The binder covers an exposed strand near the start of its target, an acyl-CoA thioester hydrolase from Brevibacterium, along with parts of the neighboring helices and loops.

Target sequence: MTVFPAFVATPQIRWSDLDLLGHVNNARIVTLIEQARIDWLNTMRDREAIAAPKLVARVELNYRTPVLYGPELQVQLGIGRVGGSSFSITCRGIQDETVVFDGLNVMVILDRETQRPTRIPTVDREFLAQFGTFDPAHVMDVSAAPLAAAVS

The starting design, an 80-residue minibinder: EKQIQVKVYIKKKDGTTKVYSFVVEGDPADFLVKKVEKIDEDKPKVRVTVVVDGKEEVHEVEADFDKDKDTVMVLVMVVN

Structure prediction before any mutation:
């Protein structure tokens, strides 16, 4: 299984996103991931197969370290397991080269007319195969490459 | 062997989106986006640092954006 993000977003964190401890609210993190997923899929909405209706069937999220206001947040997404009518979107958040959260969303593709789960078309499977994948279990390895060159 | 297409999207506050792209050659299994930086100085740019085959590559895209208002997104696809 390859480990690289298919999509990276740098969402804005607002002061109003913070809880009383000065950390980004846990429910807000779910929304940030949702927005990144929407933005990702919108980059491809001119493809009819991706425009098909979808539901979020499951959200799994591990809160590793509090998300802070000051440092920039990266939300990274990839394609995980692809099933018959579902596929998972793996996610992780990075601040200051530290994984702050990781998890996945399970998406179910719906038939536009019946609105019931339907098989992922071959076209959609082939398209999803063009994106990188990563296993959430490996997100903690992100620190393997040193950051020696940048600064000033 | 394989080509990795990287697209940088800049979503402006007014709803318009600008897209820039570059290609990285290498093994997708050894590829990751390490860092995305919004540089808002004399010439605004987005700096994308990737690691491919164990080596860092820095790619910069000059773009007109507001660091505080505009959102940067990066899409990665393997091209067959």
């Amino acid at each position: 299984m390859t480990v690289f993000p298919a999509f990276v977003a740098t969402p804005q964190i607002r002061w109003s996103d913070l809880d009383l401890l000065g950390h980004v609210n846990n429910a807000r993190i779910v929304t940030l991931i949702e927005q990144a997923r929407i933005d990702w899929l919108n980059t491809m909405r001119d493809r009819e197969a991706i425009a098909a209706p979808k539901l979020v069937a499951r959200v799994e999220l591990n809160y590793r370290t509090p998300v802070l206001y000051g440092p920039e947040l990266q939300v990274q997404l990839g394609i995980g397991r692809v099933g018959g009518s579902s596929f998972s979107i793996t996610c992780r958040g990075i601040q200051d080269e530290t994984v702050v959260f990781d998890g996945l969303n399970v998406m179910v593709i719906l038939d536009r007319e019946t609105q019931r789960p339907t098989r992922i078309p071959t076209v959609d499977r082939e398209f999803l195969a063009q994106f990188g994948t990563f296993d959430p279990a490996h997100v903690m390895d992100v620190s393997a490459a040193p950051l020696a060159a940048a600064v000033s | 062997e394989k080509q990795i297409q990287v697209k940088v999207y800049i979503k402006k506050k007014d709803g318009t989106t600008k897209v820039y792209s570059f290609v990285v050659e290498g093994d997708p299994a050894d590829f990751l986006v390490k860092k995305v930086e919004k540089i808002d100085e004399d010439k605004p740019k987005v700096r994308v640092t990737v690691v491919v085959d164990g080596k860092e590559e820095v790619h910069e895209v000059e773009a007109d954006f507001d660091k505080d208002k505009d959102t940067v997104m990066v899409l990665v696809m393997v091209v067959n």

Every structure and outcome here is a computed picture of the interface, and none comes from an experiment. Each variant is built on, and compared with, the best design so far, called the reference. Changes are always in the binder.

What happens when alanine 29 goes to glycine and valine 78 to glutamate? Ala29, in a loop, grazes target Thr2 and Val3. Val78, in strand 6, rests on target Phe4 and pairs backbones with Gln130.

Prediction: The changes destabilize the complex. Glu78 only brushes Gln130, and binder Leu75 leaves target Trp40. A charge probably suits Phe4 poorly, though glycine may share the blame.

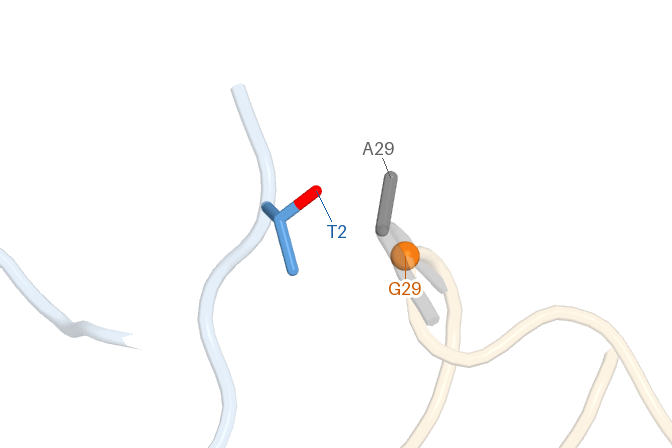
Alanine 29 to glycine beside target Thr2, with the old side chain gray, the new one orange and the target blue. In every panel, a dashed line is a polar contact in that particular model; the text follows the consensus of the predictions, so the two can differ.

What about alanine 29 to tyrosine with aspartate 70 to leucine? Both sit in loops, Ala29 by target Thr2 and Val3, and Asp70 just reaching Gln12.

Prediction: The complex is destabilized. Backbone hydrogen bonds form to target Thr2 and Gln76, but Leu70 finds no lasting partner and binder Leu75 loses target Phe7 and Trp40. The lost packing may outweigh the new bonds.

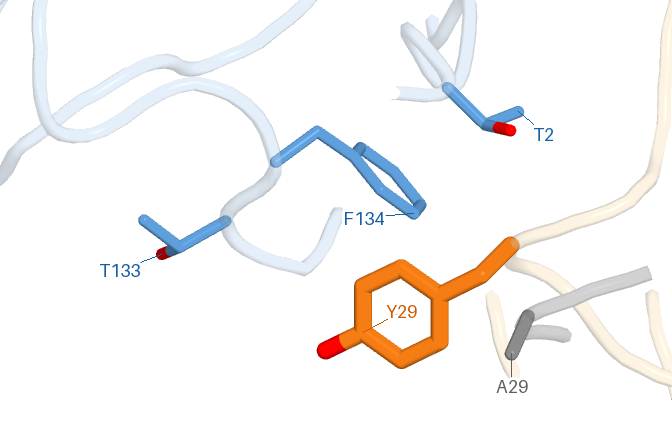
Alanine 29 to tyrosine, with target Thr2, Thr133 and Phe134.

How does phenylalanine 31 to tyrosine fare? This strand 3 ring lies against target Phe4.

Prediction: Stability is essentially unchanged, and the reference stays. Tyr31 merely skims target Val3, while binder Lys38 settles against target Glu72. This particular contact with Phe4 seems dispensable.

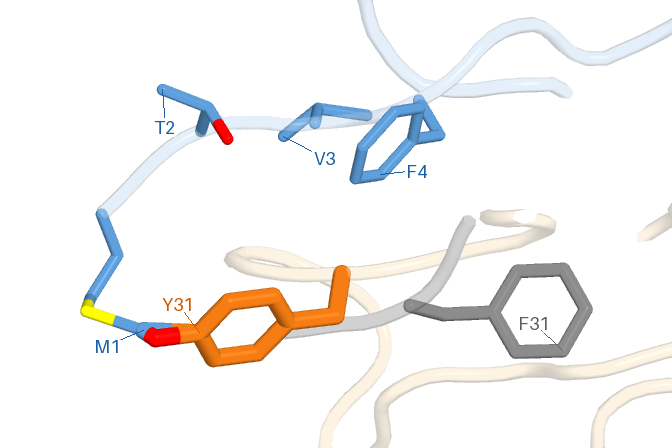
Phenylalanine 31 to tyrosine, with target Met1 through Phe4.

What follows from valine 36 to threonine and valine 76 to glutamine? Val36, in strand 3, touches target Thr10. Val76, in strand 6, touches target Phe4 and Ala6 and pairs with the latter's backbone.

Prediction: Together they destabilize the complex. The binder cannot be placed reliably, perhaps because two nonpolar interface residues turn polar.

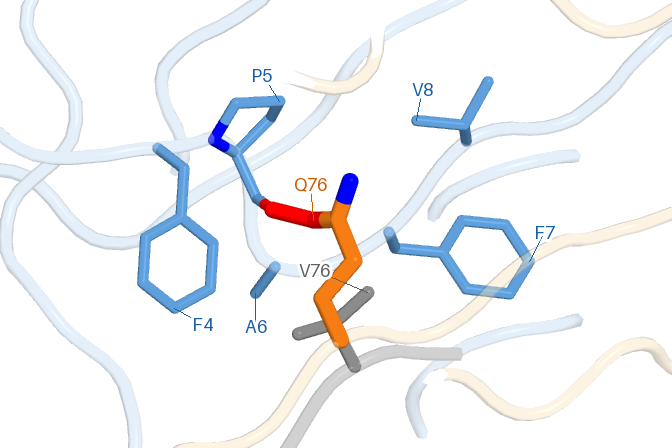
Valine 76 to glutamine, with target Phe4 through Val8.

And leucine 32 to glycine, where the strand 3 leucine lightly touches target Phe4 and Pro5?

Prediction: This greatly stabilizes the complex and becomes the reference. The binder shifts: its Val33 pairs backbones with target Pro5, and its Lys34 and Lys38 lean on target Phe4 and Thr10, respectively. Binder Tyr9, Phe31 and Leu75 give up some packing. Glycine's small size and flexibility may let strand 3 settle against the target.

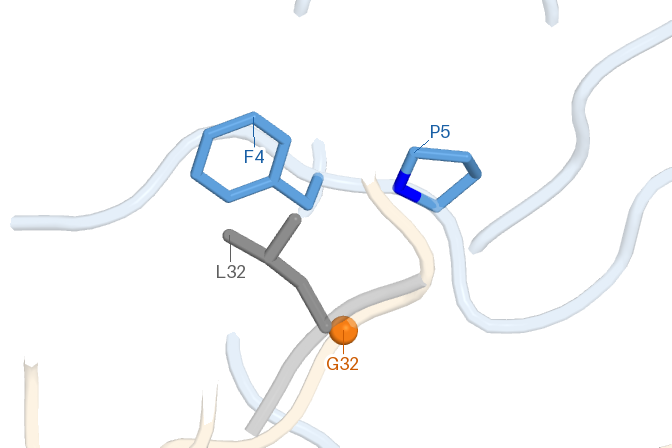
Leucine 32 to glycine, designs superimposed, with target Phe4 and Pro5.

What does phenylalanine 31 to glutamate do, now that the ring has no persistent target contact?

Prediction: It destabilizes the complex. Glu31 grazes target Phe4 and the binder moves. Despite gains elsewhere, its Val33 loses target Pro5, and its Lys34 and Val51 leave Phe4. Position 31 apparently influences how its neighbors sit.

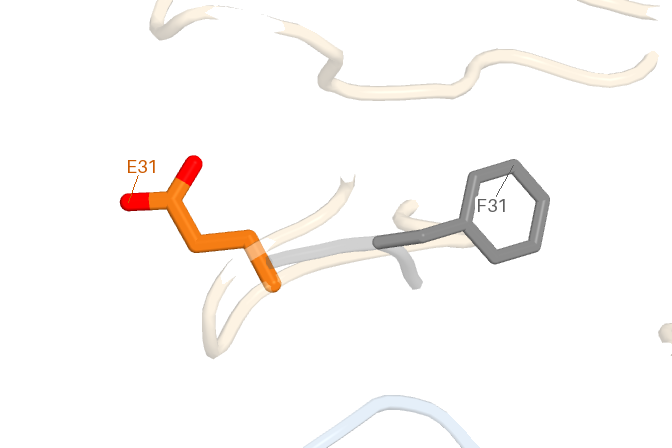
Phenylalanine 31 to glutamate, designs superimposed, with no target residue near enough to draw.

What if valine 51 goes to lysine and valine 78 to isoleucine? Val51, in strand 4, meets target Phe4, and Val78 meets Gln130.

Prediction: The complex is strongly destabilized. Both new residues keep those partners, so the contacts offer no explanation. Lysine might disturb the binder's own fold.

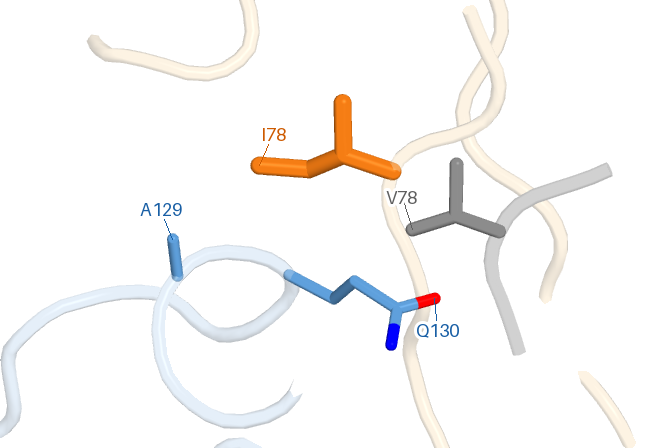
Valine 78 to isoleucine, with target Ala129 and Gln130.

How about lysine 35 to tyrosine with valine 76 to serine? Lys35, in strand 3, brushes target Glu97, while Val76 rests on Ala6.

Prediction: The pair destabilizes the complex. The binder shifts, Tyr35 reaches target Val142 and Ala145, and Ser76 hydrogen-bonds to the Ala6 backbone. These additions may not make up for losing valine.

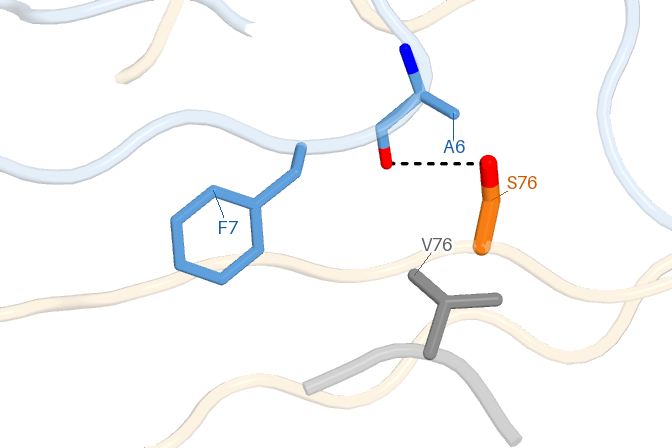
Valine 76 to serine, with target Ala6 and Phe7.

What comes of valine 33 to alanine and methionine 73 to isoleucine? Val33 pairs with target Pro5 and touches Val8. Met73, in strand 6, lies on target Phe7, Ala9 and Asp39.

Prediction: The complex is stabilized, and both changes enter the reference. Ala33 keeps Pro5 but releases Val8, while Ile73 adds target Met44. As the binder shifts, its Lys11 forms a salt bridge with target Asp39 and its Phe31 meets target Phe131 and Gly132. Either change could be improving the fit.

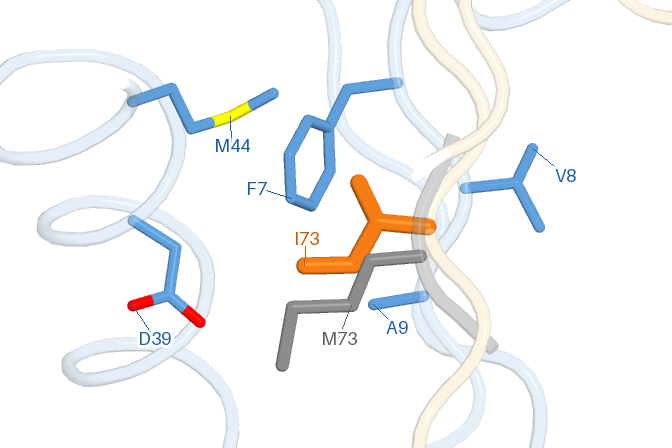
Methionine 73 to isoleucine, with target Phe7, Val8, Ala9, Asp39 and Met44.

What is the effect of valine 36 to alanine? Val36 now lies against target Val8 and makes a backbone hydrogen bond to Gln74.

Prediction: Trimming it sharply destabilizes the complex. No dependable arrangement emerges, suggesting that valine's nonpolar bulk helps anchor strand 3.

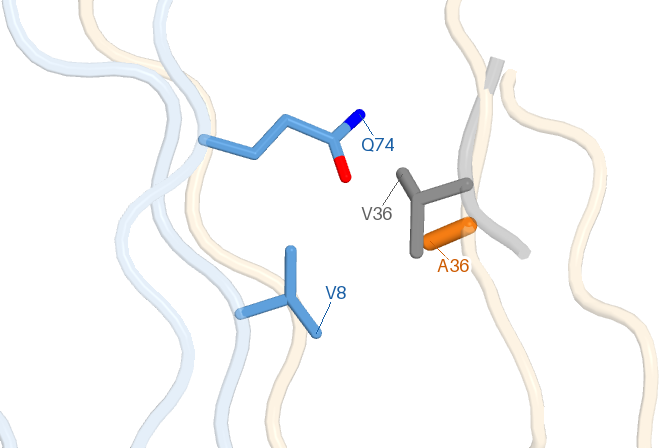
Valine 36 to alanine, designs superimposed, with target Val8 and Gln74.

Where does leucine 75 to tryptophan lead? Leu75, in strand 6, nestles among target Phe7, Trp40, Met44 and Phe131.

Prediction: The complex is greatly destabilized. Trp75 retains only Phe7 and Met44, the binder moves, and its Ile73 loses target Ala9 and Met44. The double ring is probably too large for this hydrophobic patch.

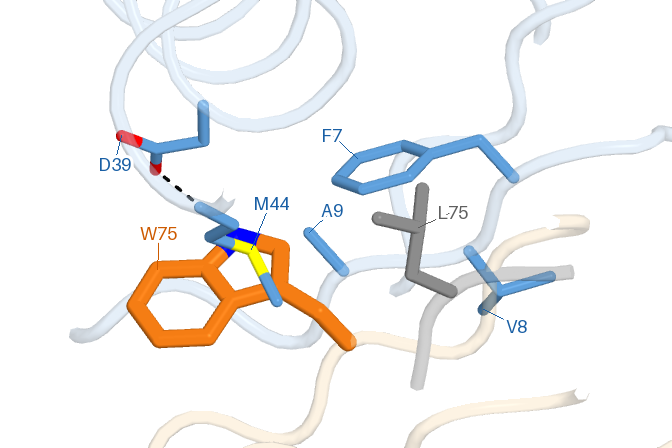
Leucine 75 to tryptophan, designs superimposed, with target Phe7, Val8, Ala9, Asp39 and Met44.

What about valine 76 to arginine, when Val76 now holds target Ala6 through backbone pairing?

Prediction: Arginine severely destabilizes the complex. The binder's placement becomes uncertain, possibly because a long, charged side chain cannot fit beside the paired strands.

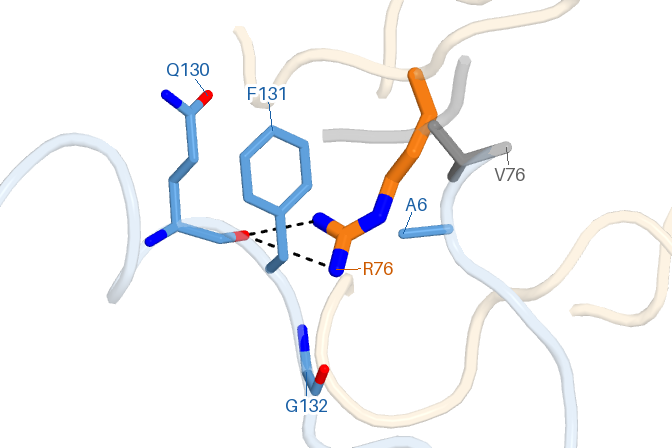
Valine 76 to arginine, with target Ala6, Gln130, Phe131 and Gly132.

And valine 76 to serine alone, at that same pairing with target Ala6?

Prediction: Serine destabilizes the complex. Yet the pairing survives, Ser76 adds a hydrogen bond to the Ala6 backbone, and binder Thr71 meets target Thr10. Valine's nonpolar character and preference for strands likely matter more than an extra bond.

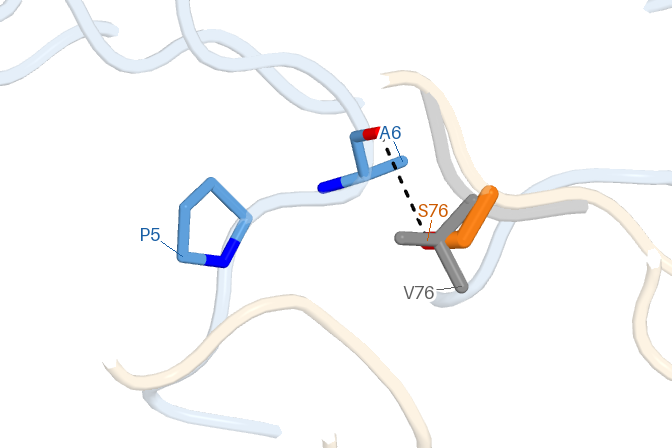
Valine 76 to serine, with target Pro5 and Ala6.

What happens on returning alanine 33 to valine? Ala33 pairs backbones with target Pro5.

Prediction: The reversal greatly destabilizes the complex. Val33 regains target Val8 and other contacts appear, but binder Phe31 and Leu75 both lose target Phe131, and Phe31 also loses Gly132. Since Ile73 remains, this isolates alanine's contribution: its small size probably lets the binder reach the Phe131 loop.

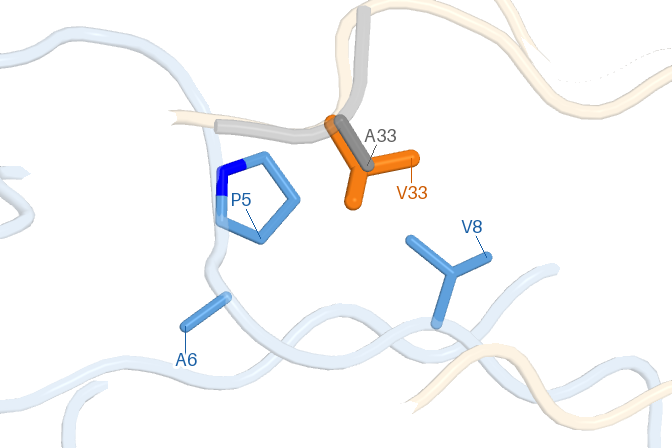
Alanine 33 to valine, with target Pro5, Ala6 and Val8.

How does valine 19 to methionine turn out? Val19, in strand 2, has no regular target partner.

Prediction: The complex is about as stable as before, so the reference stands. Met19 also makes no lasting contact, presumably lying outside the interface.

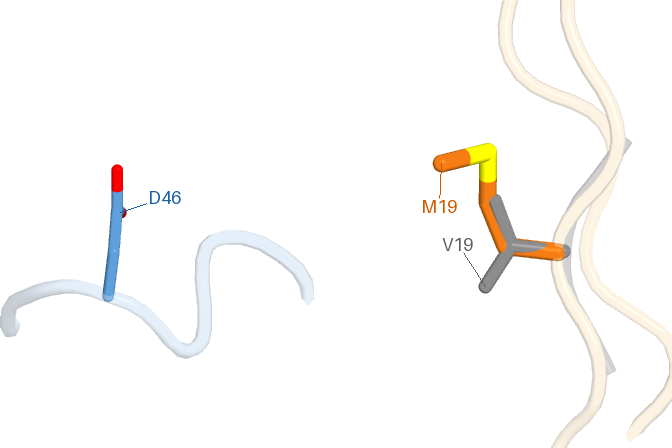
Valine 19 to methionine, with target Asp46.

What if lysine 11 goes to tyrosine and aspartate 70 to leucine? Lys11, in strand 1, forms a salt bridge with target Asp39, and Asp70 makes a backbone hydrogen bond to Gln12.

Prediction: These changes strongly destabilize the complex. The binder has no trustworthy placement. Losing the charge pair is a plausible cause, but Leu70 also appears in an earlier losing variant, and neither change is tested alone.

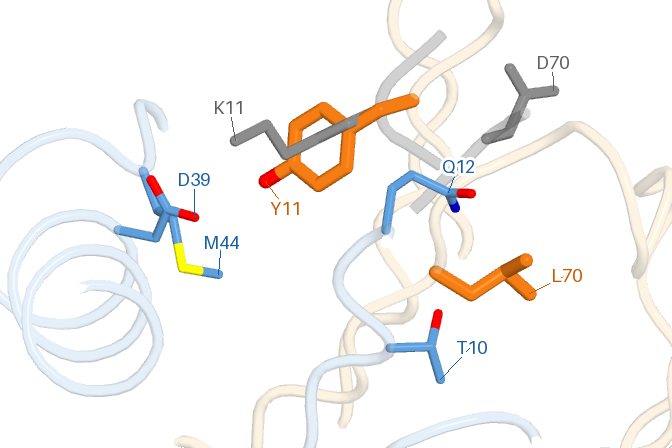
Lysine 11 to tyrosine and aspartate 70 to leucine, designs superimposed, with target Thr10, Gln12, Asp39 and Met44.

The best design carries leucine 32 to glycine, valine 33 to alanine and methionine 73 to isoleucine. Together these are predicted to stabilize the complex greatly relative to the start, with a confidently modelled interface.

Its sequence: EKQIQVKVYIKKKDGTTKVYSFVVEGDPADFGAKKVEKIDEDKPKVRVTVVVDGKEEVHEVEADFDKDKDTVIVLVMVVN

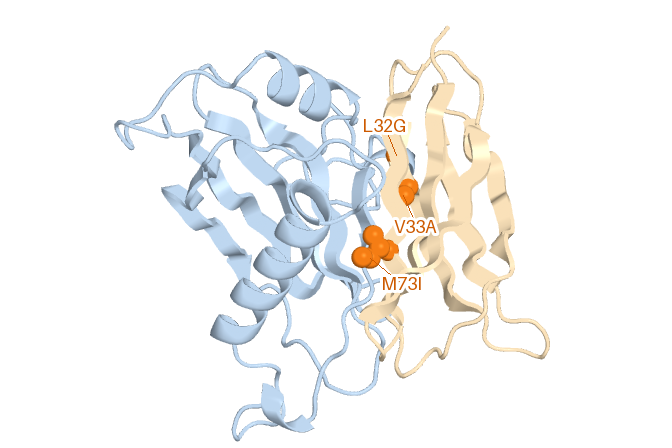
The whole final complex, target pale blue and binder pale orange, with side chains that differ from the start as orange spheres.

What, then, does this target want? The predictions favor a binder strand whose positions 72, 74, 76 and 78 pair backbones with target Thr10, Val8, Ala6 and Gln130. Along it, they favor valine at 76 and medium-sized hydrophobic side chains at 73 and 75, facing target Phe7 and Met44. In strand 3, they favor glycine at 32, alanine at 33 and valine at 36, with Phe31 resting on target Phe131. At the edges, binder Lys7, Lys11 and Lys38 complement target Asp46, Asp39 and Glu72, although their separate contributions are untested. The predictions argue against tryptophan at 75, polar or charged residues at 76, glutamate at 31, more bulk at 33 and less at 36.